# A minibinder against a hotdog fold thioesterase

The starting design is a helical minibinder of 90 residues that lays its second and third helices against a hotdog fold thioesterase from Actinomycetota.

Target: MTAIPDSAPASADERVTGETGHEYLARRGLGALADRMGIEFPEFTPTRAVATMPVEGNTQPMGLVHGGAYVVLAESLGSMHANFLAPEGFAAVGIDINATHTASATAGIVTGVCTPVHLGRTLTVHEIAITDERGRRCSTVRITNLYKRLA

Starting design: MLEFLESFIAEALSFLASVLKTDISQKKKKLITLAVTRFLQRRKNNFDAFMDRLENGGFSEEEKKAKEEQYKEVLRLRLKQFKNFVKGLM

Binder L31, R38, F85 and L89 gather around the target helix that carries H22 through R27. Binder F39, R42, R43 and R78 surround target E40, in a loop beyond the acidic D35. Farther along, binder F50 and R53 meet target E56, while binder V74 and L77 rest on target I109.

All structures here are computed, and every effect on binding is a prediction drawn from them, not a measurement. Each mutant is compared with the working design, the best one up to that point.

## 1. L89K

With L89K, near the end of helix 3, predicted affinity falls sharply. The leucine lies against H22, E23 and A26 on the target helix, whereas the lysine mutant cannot be placed on the target with confidence. Although lysine could in principle pair with target E23, this patch seems to prefer a compact hydrocarbon group. L89 stays.

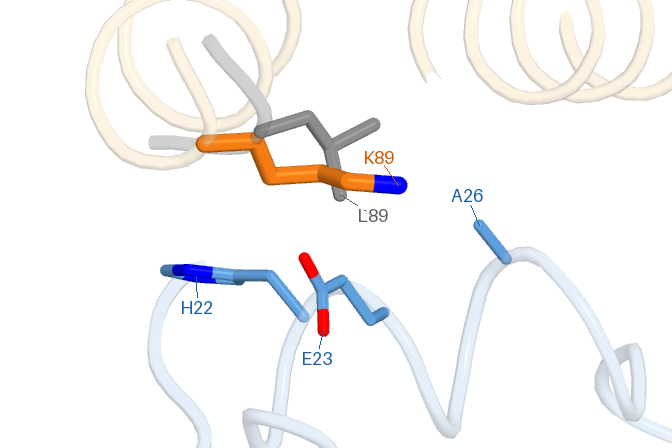
L89K laid onto the earlier design's pose, with the old side chain in gray, the new one in orange and target H22, E23 and A26 in blue. Here and below, any dashes link polar atoms that lie close in one sampled model; the text goes by what most predictions agree on, which may be fewer bonds.

## 2. R43K

The helix 2 mutant R43K ranks better and becomes the working design. Arginine both leans on target E40 and forms a salt bridge with it; lysine keeps just the bridge. Neighboring binder R42 now settles against E40 and gives up its bridge to target D35. The smaller cation may leave R42 more room while preserving the charge pair.

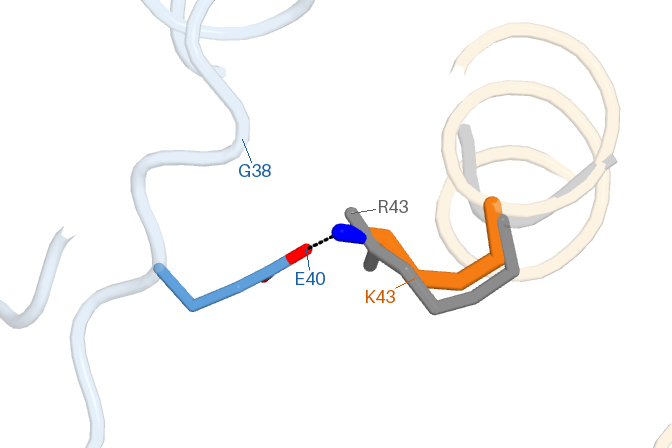
R43K beside target G38 and E40.

## 3. L89Y

L89Y scores far below the working design and is dropped. Leucine's fit against target H22, E23 and A26 gives way to a model with no reliable binding arrangement. Tyrosine offers ample nonpolar surface, but as a large, rigid ring with a polar tip. Together with the lysine result, this suggests that size and shape matter here alongside hydrophobicity.

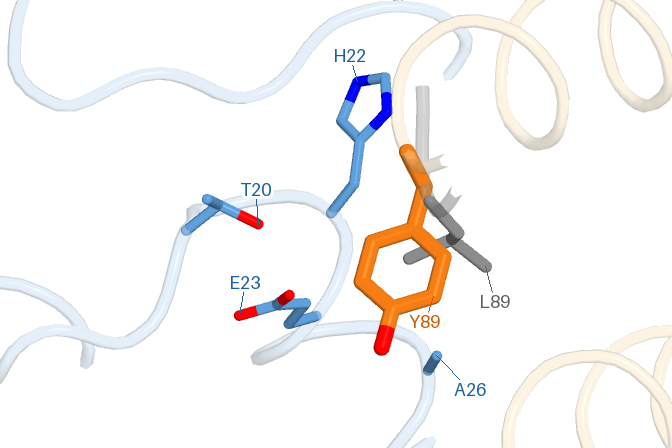
L89Y laid onto the earlier design's pose, near target H22, E23 and A26.

## 4. R78K

The modelled interaction gets much weaker with R78K, in helix 3. Arginine lies along target E40 and hydrogen-bonds to T52 and the backbone of G38. Lysine keeps all of this and adds a bond to the T52 backbone. Elsewhere, binder V74 reaches target G108, and binder R42 trades its close fit against E40 for a bridge to D35. These contacts do not explain so large a loss, and the change is not kept.

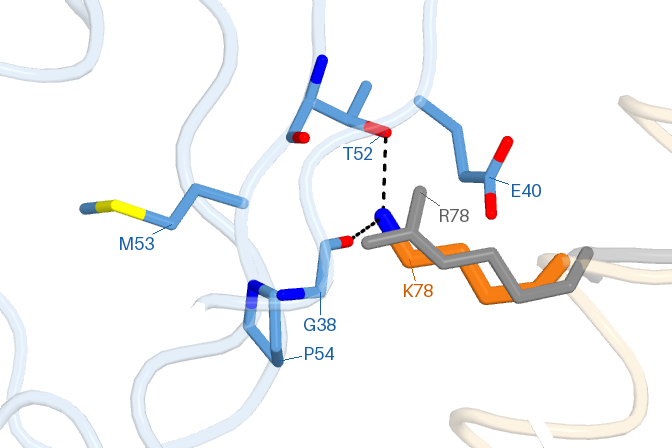
R78K among target G38, E40, T52 and P54.

## 5. F50N

F50N, in helix 2, is expected to reduce affinity greatly. The phenylalanine rests against target loop residue E56, and with asparagine the binder's placement becomes uncertain. A glutamate has methylene groups as well as a charge, and a broad ring probably covers them in a way a short amide cannot. The working design keeps F50.

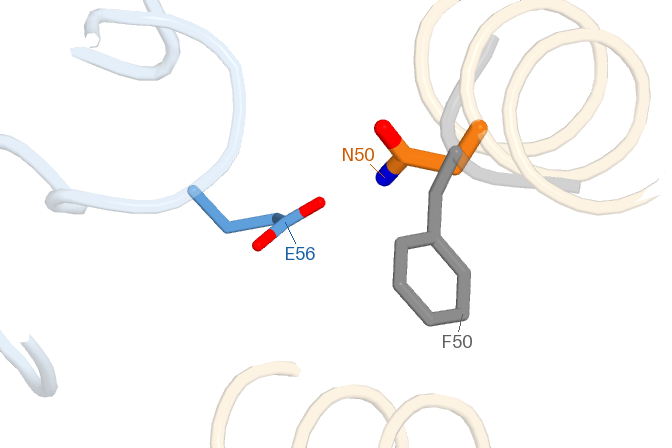
F50N opposite target E56.

## 6. R42K

R42K ranks far worse, so arginine remains at this helix 2 position. It spans target L30, D35 and E40 and forms a salt bridge with E40. Lysine bridges to both acids but lies closely against only D35, while binder F85 picks up target A26. The broad, flat guanidinium group apparently supplies surface contact that an additional charge pair cannot replace.

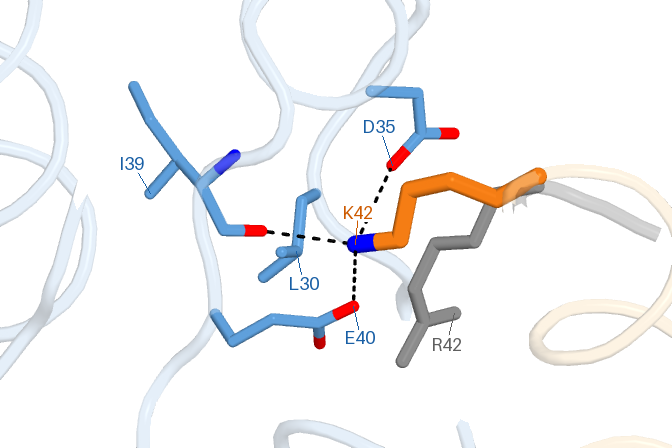
R42K with target L30, D35, I39 and E40.

## 7. N46Y

Predicted affinity falls with N46Y, in helix 2. The asparagine hydrogen-bonds to the backbone of target D35. Tyrosine instead spreads over target R36, M37, G38 and P54 and bonds to the backbone of E56, as binder R42 loosens against E40 and bridges to D35. The wider footprint seems not to repay the loss of the original backbone bond, and N46 is retained.

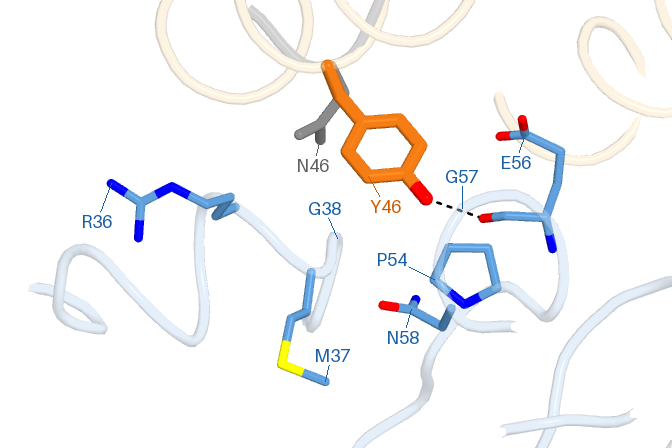
N46Y near target R36, M37, G38, P54 and E56.

## 8. F39Y

Adding a hydroxyl group in helix 2 through F39Y makes the modelled interaction weaker. Phenylalanine sits against target E40, which tyrosine only grazes. Binder R42 and R78 gain salt bridges to target D35 and E40 respectively, but R42 loses its fit against L30 and E40, and binder L31 parts from target R27. The more polar ring may unsettle the surrounding packing. F39 stays.

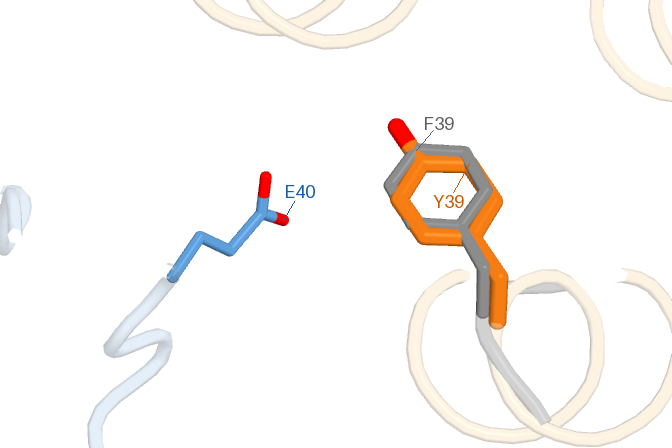
F39Y next to target E40.

## 9. Q70Y

The helix 3 mutant Q70Y scores far below the working design and is set aside. Glutamine only brushes target A107, yet tyrosine leaves the complex without a dependable model. So light a contact does not account for the result, though a bulky ring might be hard to accommodate at this edge.

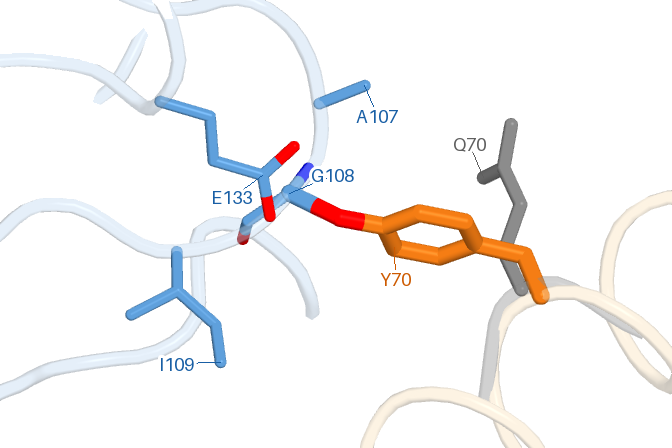
Q70Y near target A107, G108, I109 and E133.

## 10. E73R

With E73R, in helix 3, predicted affinity rises. The glutamate has no lasting partner on the target, whereas arginine forms a salt bridge with target loop residue E133. Binder R53 loses contact with target G57, apparently a tolerable cost. Reversing the charge probably helps by extending the interface to an acid that had gone unpaired. E73R joins R43K in the working design.

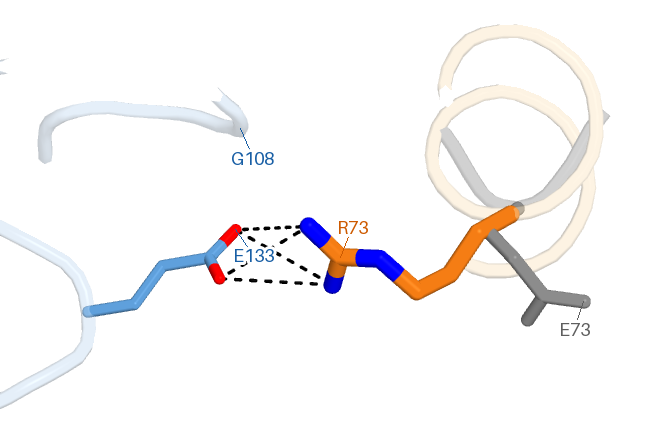
E73R with target G108 and E133.

## 11. Y71F

Y71F leaves predicted affinity essentially unchanged. In helix 3, the tyrosine makes no consistent contact with the target, and phenylalanine merely skims target E56, so the hydroxyl seems to matter little in this design. Binder R42 again exchanges its fit against target E40 for a bridge to D35, which shows that this shift alone need not signal a loss. Y71 is kept.

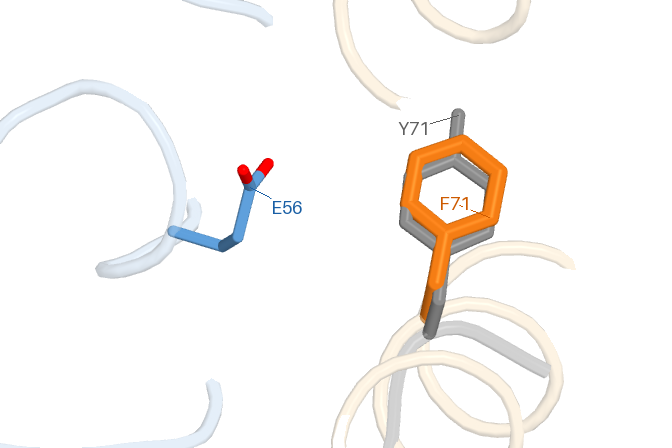
Y71F beside target E56.

## 12. N46Y

Tried again, now with R73 in the binder, N46Y ranks worse. The asparagine's bond to the backbone of target D35 disappears, and this time the ring rests only on target P54. Binder R78 gains a bond to the target T52 backbone, while binder R42 eases away from E40. Tyrosine thus loses in different placements, strengthening the case for the small polar asparagine, which stays.

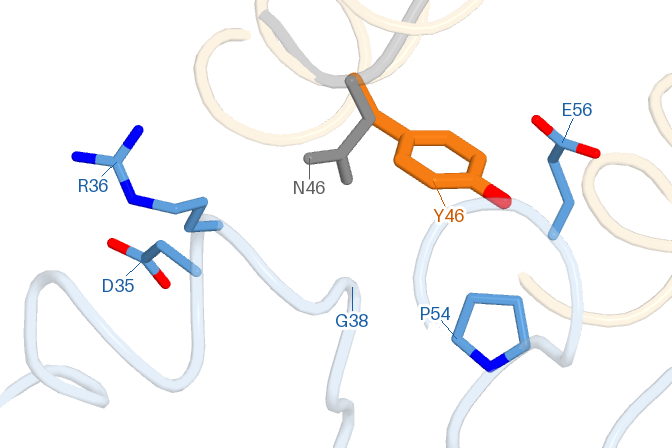
N46Y among target D35, R36, G38, P54 and E56.

## 13. K43E

K43E makes the modelled interaction far weaker and is discarded. The lysine's salt bridge to target E40 is replaced by a close approach of like charges, which probably repel. The neighbors rearrange too: despite some new contacts, binder F39 comes away from target E40, binder R42 from L30, and binder R78 loses its bond to T52. Both cations tried here appear to suit the site better than an acid.

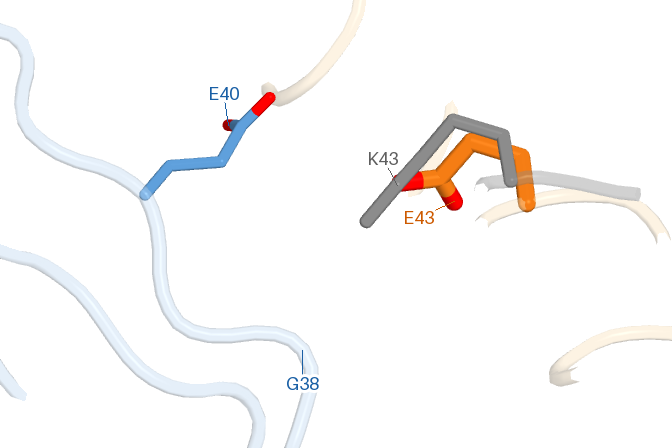
K43E beside target G38 and E40.

## 14. R78Q

R78Q is expected to enhance affinity, and it is carried forward with R43K and E73R. Glutamine reproduces arginine's hydrogen bonds to target T52 and the G38 backbone and still lies along E40. Binder Y71 also comes to rest on target E56. The site evidently needs no positive charge, and a shorter neutral amide may make the same bonds at a lower cost in shedding water. That would also fit the poor showing of lysine, whose charge is more concentrated than arginine's.

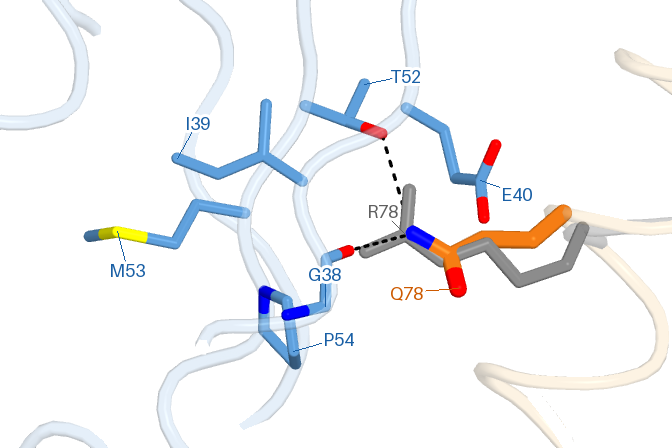
R78Q among target G38, E40, T52 and P54.

## 15. F39K

Predicted affinity falls steeply with F39K. Lysine turns the ring's contact with target E40 into a salt bridge, but binder R42 loses its own bridge to E40 and its contact with L30, and binder Y71 leaves target E56. New contacts from binder R42, Q81 and F85 do not compensate. As with tyrosine, a more polar residue here seems to dislodge R42, so phenylalanine is retained.

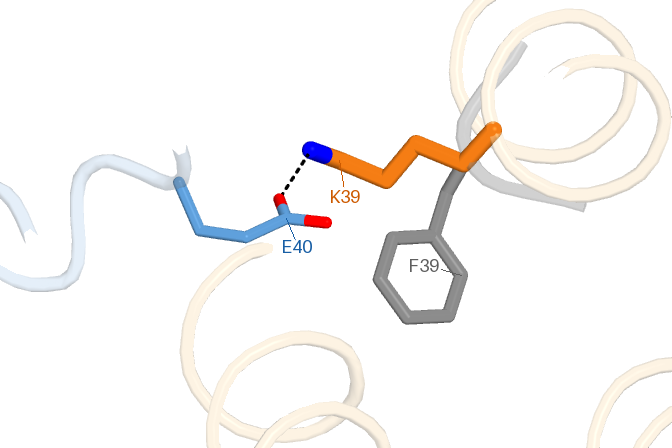
F39K next to target E40.

## 16. F85S

F85S, in helix 3, scores about level with the working design and is not adopted. Phenylalanine touches target H22 and L25 and has a backbone hydrogen bond with H22. Serine simply rests against H22, and binder L89 loses touch with target A26. The lost contacts would suggest a penalty, so the ring may contribute less than its size implies.

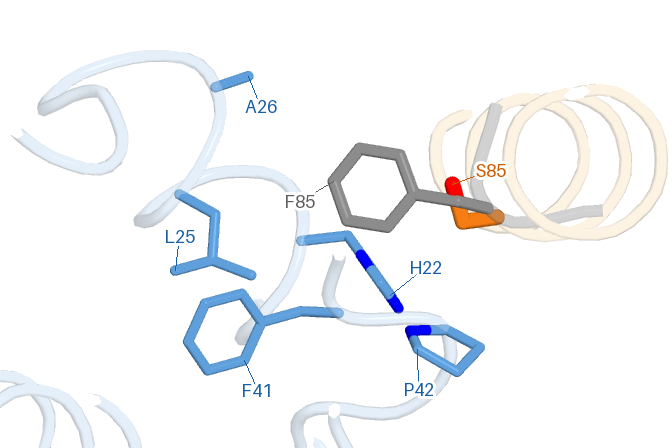
F85S near target H22, L25, A26, F41 and P42.

## 17. R42Y

R42Y ranks far worse, and the working design keeps its arginine. Where that residue covers target L30, D35 and E40 and pairs with the charge of E40, tyrosine meets only D35. Hydrogen bonds also vanish from binder R38, N46 and Q78 to target R27, D35 and T52 respectively. Since lysine offers charge and tyrosine a flat surface, and both fare badly, the position probably needs arginine's combination of the two.

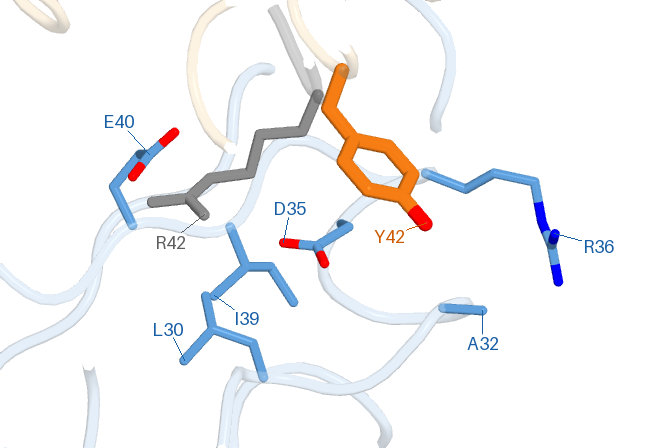
R42Y with target L30, D35, R36, I39 and E40.

## The final design and what the target wants

The best design in the series is R43K+E73R+R78Q. It ranks far better than the start, and its interface is predicted with confidence.

Final design: MLEFLESFIAEALSFLASVLKTDISQKKKKLITLAVTRFLQRKKNNFDAFMDRLENGGFSEEEKKAKEEQYKRVLRLQLKQFKNFVKGLM

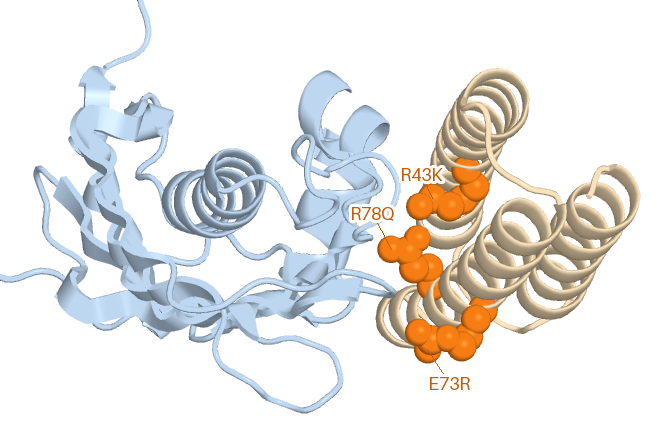
The whole final complex, with the target in pale blue, the binder in pale orange and the side chains of R43K+E73R+R78Q as orange spheres.

The predictions favor a binder that surrounds target E40 with complementary side chains: phenylalanine at binder position 39, arginine at 42, lysine at 43 and a neutral, hydrogen-bonding glutamine at 78. Beyond that cluster, they favor binder N46 for bonding to the target backbone, binder R73 opposite target E133, and nonpolar cover from binder F50 on target E56 and binder L89 on the target helix. Binder positions 71 and 85 each tolerate the change tried there.

The models argue against an acid at binder position 43, more polar replacements at 39, 50 and 89, and tyrosine at 42, 46 or 70. They also argue against adding positive charge indiscriminately, or treating lysine and arginine as interchangeable: lysine ranks better at 43 but far worse at 42 and 78. On this acidic surface, a new salt bridge is expected to help most when it leaves the packing around target E40 intact.